The target is a 3-hydroxyacyl-[acyl-carrier-protein] dehydratase from Bacillales.

Target sequence: MDDLLSVLPHRYPFLFVDRIVEKELGVWVKGYKNLSRNEWFFMNNKDATLPGMIAVEAIAQLSAFVLENNSSSLGFLASLKGVSIENQARPGDRLDLYFEVTRQRKRMLSGRGEARVNDRLIVSVEEMIIMEPA

Starting minibinder sequence: DLAILRRLQLFAALEAEEEAKSLGLPELEPDVYFRFTTSDEPDSSSYDPETRTITVKISEDGVTAEVEVRFK

Here is the predicted structure of the unmutated complex.
Amino acid sequence: MDDLLSVLPHRYPFLFVDRIVEKELGVWVKGYKNLSRNEWFFMNNKDATLPGMIAVEAIAQLSAFVLENNSSSLGFLASLKGVSIENQARPGDRLDLYFEVTRQRKRMLSGRGEARVNDRLIVSVEEMIIMEPA
Amino acid sequence: DLAILRRLQLFAALEAEEEAKSLGLPELEPDVYFRFTTSDEPDSSSYDPETRTITVKISEDGVTAEVEVRFK
Repeated sequence: MDDLLSVLPHRYPFLFVDRIVEKELGVWVKGYKNLSRNEWFFMNNKDATLPGMIAVEAIAQLSAFVLENNSSSLGFLASLKGVSIENQARPGDRLDLYFEVTRQRKRMLSGRGEARVNDRLIVSVEEMIIMEPA
Repeated sequence: DLAILRRLQLFAALEAEEEAKSLGLPELEPDVYFRFTTSDEPDSSSYDPETRTITVKISEDGVTAEVEVRFK
């Protein structure tokens, strides 16, 4: 196991969304995360590039804000389809986040997501499925 | 605990991403599948070249998160 896991904060949130910018309720949500030079996920990366799965987690956290009642309950990821890492984000960048609902059922949210820096696509996910606990 | 599960999911996914880079798999559009159990399984990481699948398991406090990353 990587030493990074032993130094991580124990408290929620590992919050990778700084602000919700705009949303159309039940349809899509936009937000952003400023990437600080002292973020833990940059510390063992000599190229100082954002891991794609951090961007994916940020999109997943963003999705919690697409519904009318911003739930304090965490959902969990069930699957990701079509994860594509197109470009690299670095410390100092603002990561612009987007999630769009494609399907919603009682305890399931499905959508697509993107993360961009200055309109340059960093990561995209064709389908992200998030499940609520029973 | 859901908060523990979400952290374990993230760390397992990050480990799988690192292994994919070391194996030279980053150009494919992988599918990722998440599972969990209420057990204390040993942490593990493996790659199956026949299915092109990386599997990572990480356990904490009676929860094991499993991430499978399948490259096409």

All structures and effects on binding described here are computed predictions, not laboratory measurements.

Problem: With the starting binder as the template, what does the mutation E17→F in its first helix do?

Solution: Predicted binding stays about level, and the template keeps E17. Glutamate lies against target P51, G52 and M53 and hydrogen-bonds to the backbone of the latter two. Phenylalanine gives up those bonds and touches target M53 and I85, so nonpolar contact may offset the polar loss.

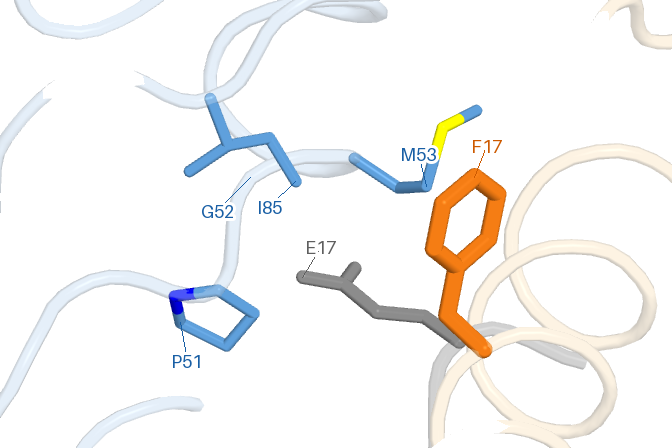
E17→F is shown with the old side chain in gray, the new one in orange, and target P51, G52, M53 and I85 in blue. Here and below, any dashes link polar atoms that lie close in one sampled model; a bond that most other predictions lack is treated as absent in the text.

Problem: How does the binder respond to L10→R in the same helix?

Solution: The predicted effect is negative, so L10 stays. Leucine nestles among target F16, W40, I54 and E57. Arginine keeps I54 and forms a salt bridge with E57 but leaves the aromatic rings, while binder R7 loses target F14 and binder L14 loses target M53. A charge pair seems a poor substitute for filling this largely hydrophobic patch.

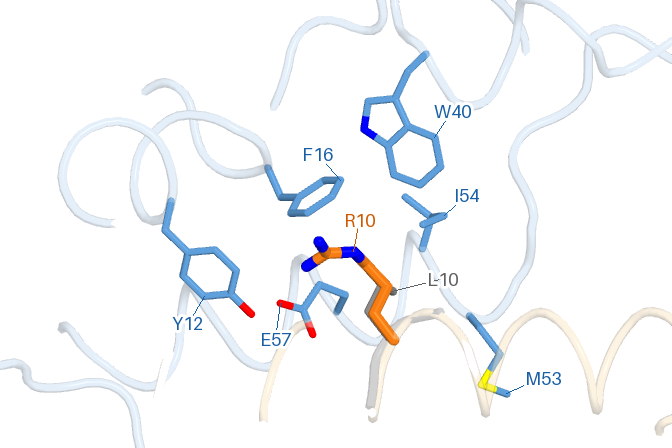
L10→R is shown among target Y12, F16, W40, M53, I54 and E57.

Problem: What happens with R6→P, near the start of that helix?

Solution: Predicted binding is stronger, and this design becomes the template. Arginine forms a salt bridge with target E57, hydrogen-bonds to the backbone of target G75 and rests on target F76. Proline retains only F76, while binder E27 gains contact with target I85. Proline is often tolerated in a helix's first turn and might steady it, but the contacts alone do not explain the gain.

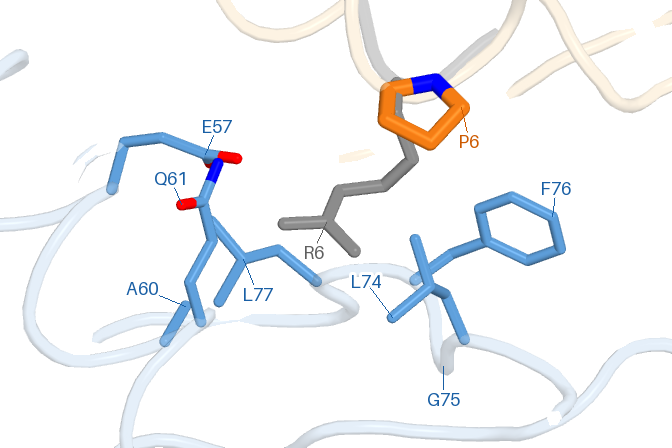
R6→P is shown near target E57, L74, G75, F76 and L77.

Problem: Next door in the helix, what is the effect of L5→K?

Solution: The mutation is computed to be roughly neutral and is not kept. Leucine leans on target F76, whereas lysine finds no lasting partner. Binder Q9 picks up contact with target L77, which may compensate.

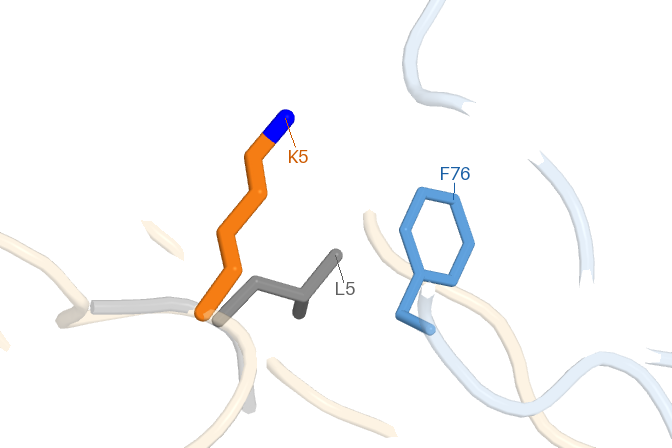
L5→K is shown beside target F76.

Problem: And if the mutation at that position is L5→Q?

Solution: Predicted binding is weaker, and L5 remains. Glutamine also lets go of target F76, and binder L14 loses target M53. Since lysine gives up F76 without a clear penalty, that loss alone cannot explain the result; the differing changes elsewhere may matter.

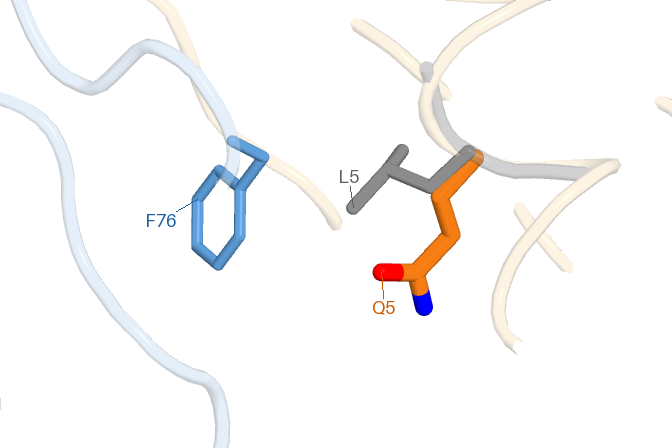
L5→Q is shown beside target F76.

Problem: What comes of enlarging a mid-helix side chain with A13→I?

Solution: This is computed to be unfavorable, so the template keeps A13. Both side chains touch target M53, but with isoleucine, binder L14 loses target P51 and M53, and binder P30 loses its backbone hydrogen bond to target V83. The branched side chain probably crowds a snug spot and pushes other binder residues off the surface.

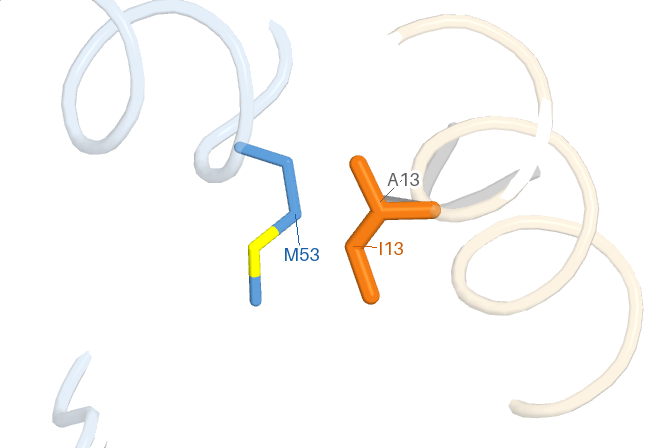
A13→I is shown next to target M53.

Problem: How does R7→K, which exchanges one positive helix residue for another, fare?

Solution: Predicted binding hardly moves, and R7 stays. Either side chain lies against target F14, plausibly using the hydrocarbon stem that both have.

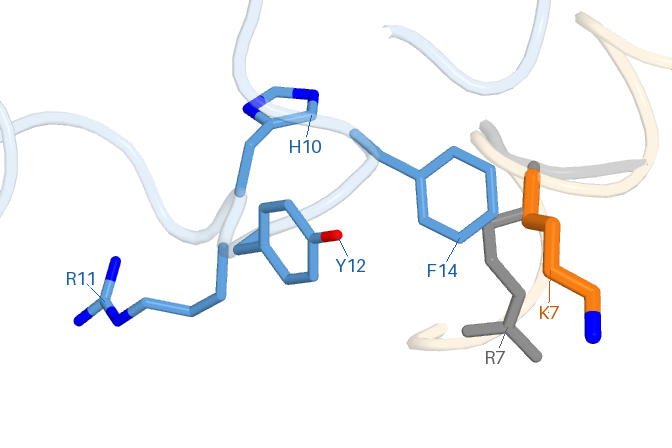
R7→K is shown with target H10, R11, Y12 and F14.

Problem: In the binder's first strand, what does P30→F do?

Solution: The predicted effect is positive, and F30 joins P6 in the template. Like proline, phenylalanine touches target V83 and shares a backbone hydrogen bond with it, but it also reaches target M53 and I85. Covering this hydrophobic patch appears to outweigh the contacts lost between binder L14 and target M53 and between binder E27 and target I85.

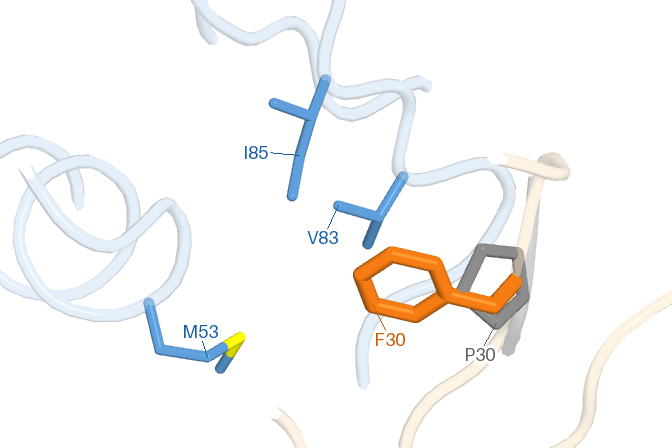
P30→F is shown with target M53, V83 and I85.

Problem: Further along the strand, what follows from adding a hydroxyl with F36→Y?

Solution: The computed effect is neutral, leaving the template as it is. Although F36 touches target F76 in the starting design, neither ring holds a persistent target contact at this stage, so the hydroxyl likely has little to act on.

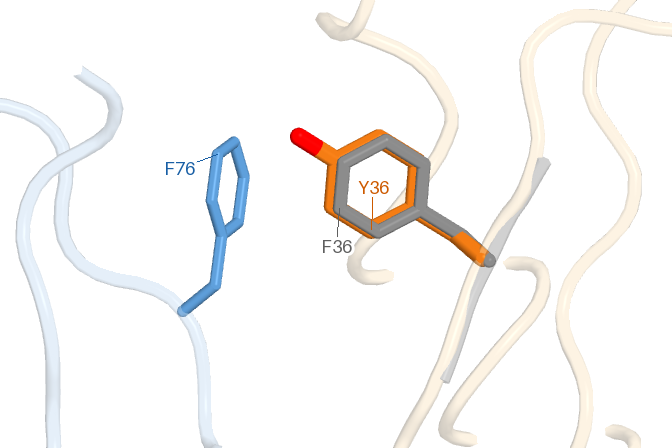
F36→Y is shown with target F76.

Problem: What if the same strand carries Y33→I?

Solution: Predicted binding is much the same, and Y33 is retained. Tyrosine lies across target S79 and K81, while isoleucine only grazes target A78 and S79. This suggests that the ring's contacts contribute little.

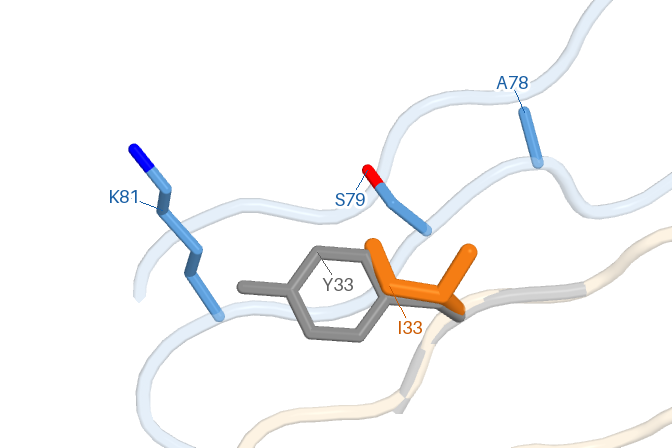
Y33→I is shown with target A78, S79 and K81.

Problem: Back in the helix, how does P6→N compare with the template?

Solution: The two are predicted to bind about equally, so P6 stays. In this template proline rests on target L74. Asparagine instead hydrogen-bonds to the backbone of target G75, and binder L2 gains contact with target L74, F76 and P133. Proline's ring thus seems dispensable, and its earlier advantage may owe more to replacing the long, charged arginine.

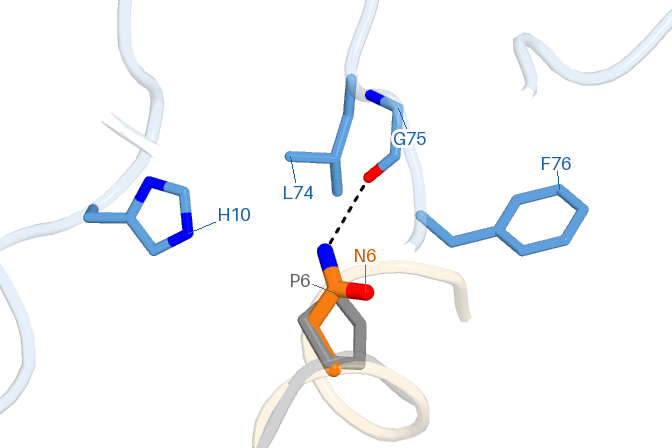
P6→N is shown with target H10, L74, G75 and F76.

Problem: What does L28→E, which puts a charge in the loop before the strand, do?

Solution: It makes little predicted difference and is not adopted. Leucine and glutamate both merely brush target V83, so this position probably lies too far toward the rim for its chemistry to count.

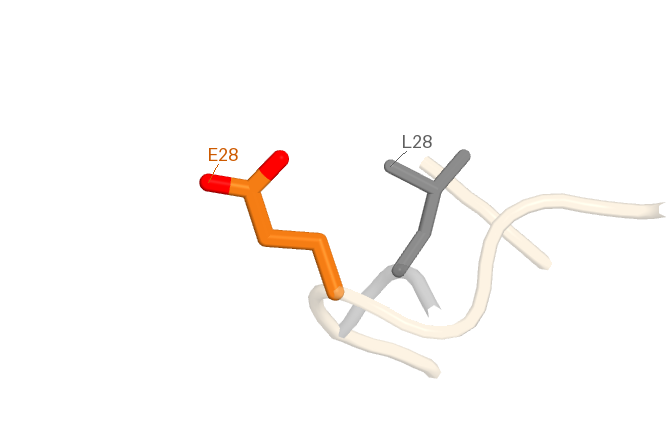
L28→E is shown with no target residue near enough to draw.

Problem: How does the strand take Y33→L?

Solution: The design is computed to be on a par with the template, which keeps Y33. Like isoleucine, leucine trades tyrosine's contacts with target S79 and K81 for a faint touch on target A78 and S79. Binder Q9 also settles against target L77 and hydrogen-bonds to its backbone, without evident net benefit.

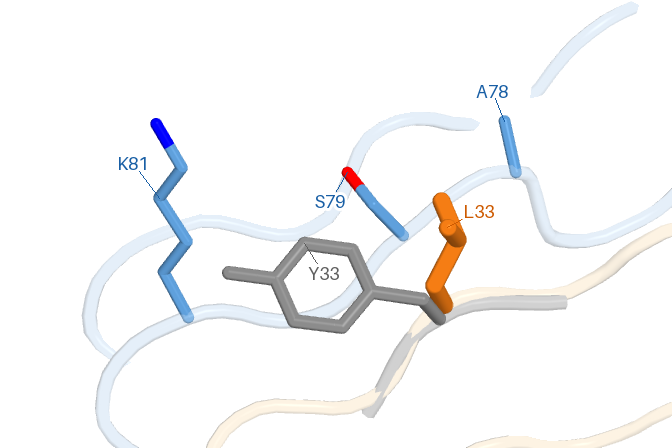
Y33→L is shown with target A78, S79 and K81.

Problem: What is the result of making a helix position polar with L14→Q?

Solution: Predicted binding weakens, and L14 is kept. Leucine fits against target W40, P51 and I54; glutamine keeps W40 and I54 but loses P51. An amide likely pays a price for shedding water among these nonpolar groups. Binder Q9 again gains contact and a backbone hydrogen bond with target L77, yet this does not rescue the design.

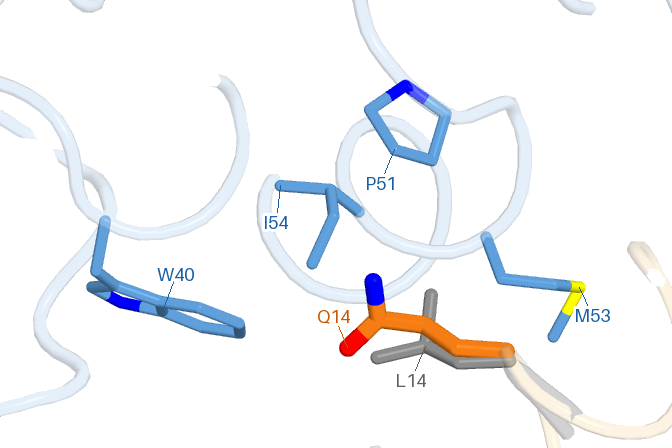
L14→Q is shown among target W40, P51, M53 and I54.

Problem: What happens when R7→E reverses a charge in the helix?

Solution: The predicted effect is negligible, and the template is unchanged. Glutamate touches target F14 as arginine does, although binder F30 loses target M53. The sign of the charge appears unimportant here.

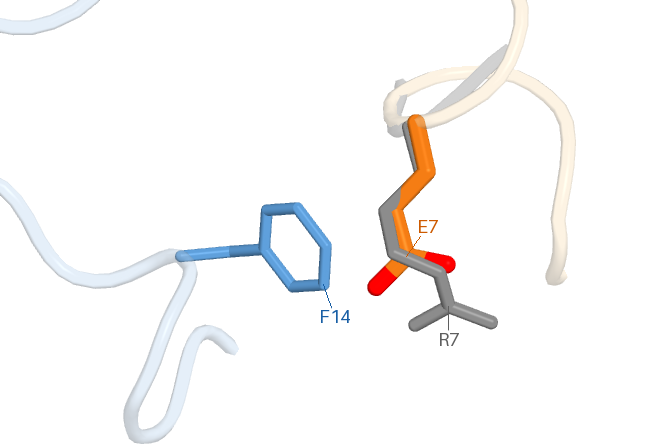
R7→E is shown beside target F14.

Problem: How does R7→K fare now that the template carries F30?

Solution: Once again it is computed to be neutral, and R7 stays. Lysine preserves the contact with target F14, and nothing is gained or lost elsewhere.

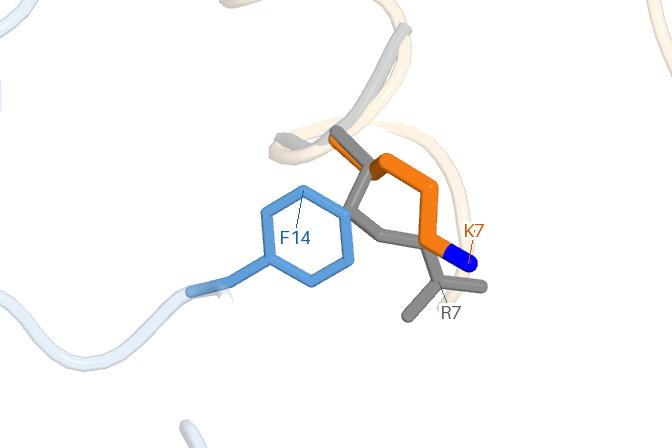
R7→K is shown beside target F14.

Problem: What about a shorter, uncharged side chain there, with R7→N?

Solution: Predicted binding remains similar, so the mutation is not carried forward. Asparagine also reaches target F14. Taken together, the designs at this position suggest that the contact demands neither a particular charge nor a long side chain.

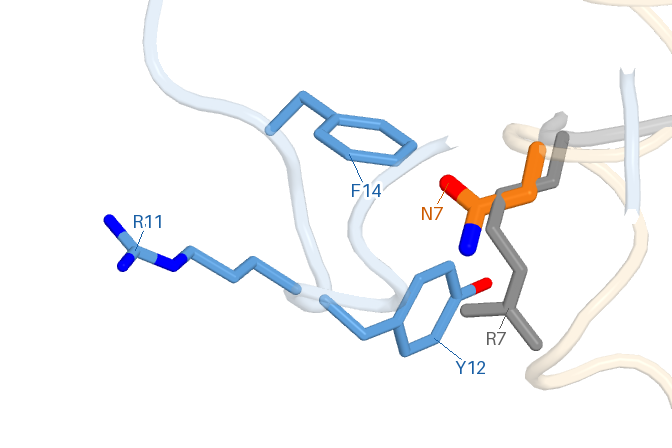
R7→N is shown with target R11, Y12 and F14.

Problem: What does removing a charge from the strand with E29→Q do?

Solution: No clear change in binding is predicted, and E29 remains. Glutamate touches target G82 and sits near the similarly charged target E126. Glutamine keeps G82 and hydrogen-bonds to target S84 and E126. The chemistry looks more agreeable, but water may both screen the original repulsion and compete for the new bonds.

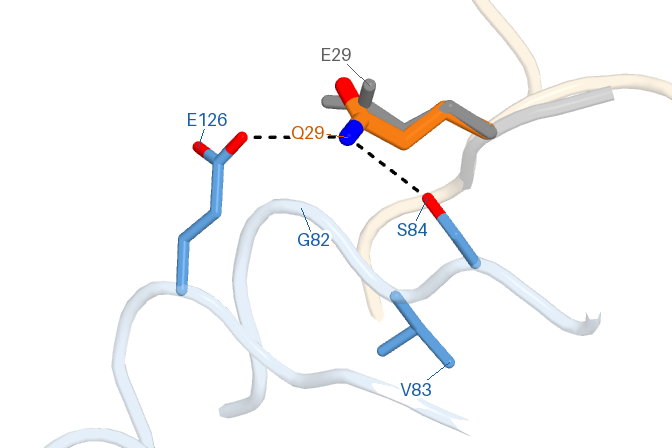
E29→Q is shown with target G82, V83, S84 and E126.

Problem: How does the binder respond to F34→R in the same strand?

Solution: The mutation is computed to be unfavorable, and F34 stays. Phenylalanine spreads over target L77, A78, S79 and L80. Arginine retains the L77 contact and the backbone hydrogen bond to A78 but gives up the remaining packing. It forms a salt bridge with target E57, and binder V69 gains target M53. As at binder position 10, pairing with E57 apparently cannot repay the lost hydrophobic contact.

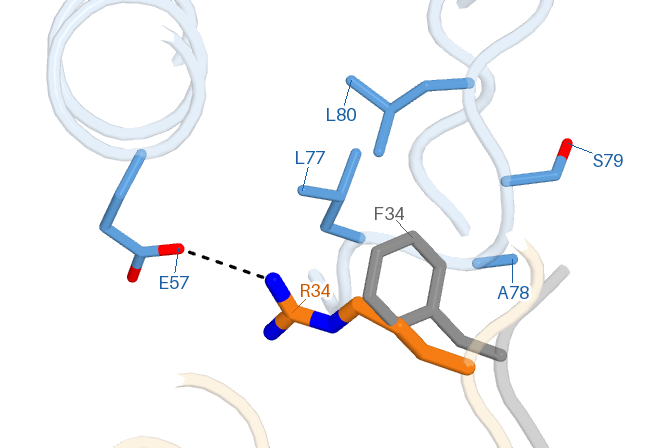
F34→R is shown with target E57, L77, A78, S79 and L80.

The best design overall carries R6→P + P30→F. Its predicted binding is far stronger than that of the starting binder, and its interface is modelled with confidence.

Final sequence: DLAILPRLQLFAALEAEEEAKSLGLPELEFDVYFRFTTSDEPDSSSYDPETRTITVKISEDGVTAEVEVRFK

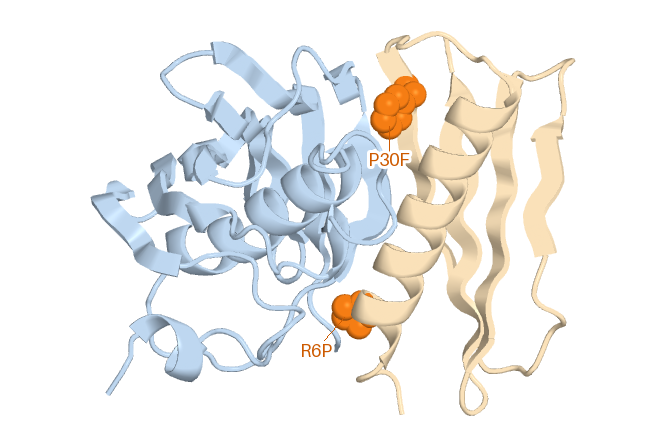
The whole final complex is shown with the target in pale blue, the binder in pale orange, and the side chains changed by R6→P + P30→F as orange spheres.

The predictions favor a binder that lays a helix over the target's hydrophobic surface and pairs a strand with the target's backbone. In the helix, binder L10 and L14 appear to need nonpolar side chains to cover target F16, W40, P51 and I54, and small alanine suits position 13, against target M53, better than isoleucine. Binder F11, never varied, adds contact with target F14 and W40. Binder E17 hydrogen-bonds to the backbone of target G52 and M53, though phenylalanine does about as well. At binder position 6, proline is favored over arginine, and asparagine is comparable to proline.

In the strand, binder F30, V32 and F34 make backbone hydrogen bonds with target V83, L80 and A78, respectively. The predictions favor a large hydrophobic side chain at position 30, reaching target M53, V83 and I85, and another at position 34, covering target L77 through L80. Binder positions 7, 28, 29, 33 and 36 tolerate the mutations tried without gaining from them. The changes to avoid, by these predictions, are glutamine at binder position 5 or 14, branched bulk at 13, and trading the hydrophobic packing at 10 or 34 for a salt bridge to target E57.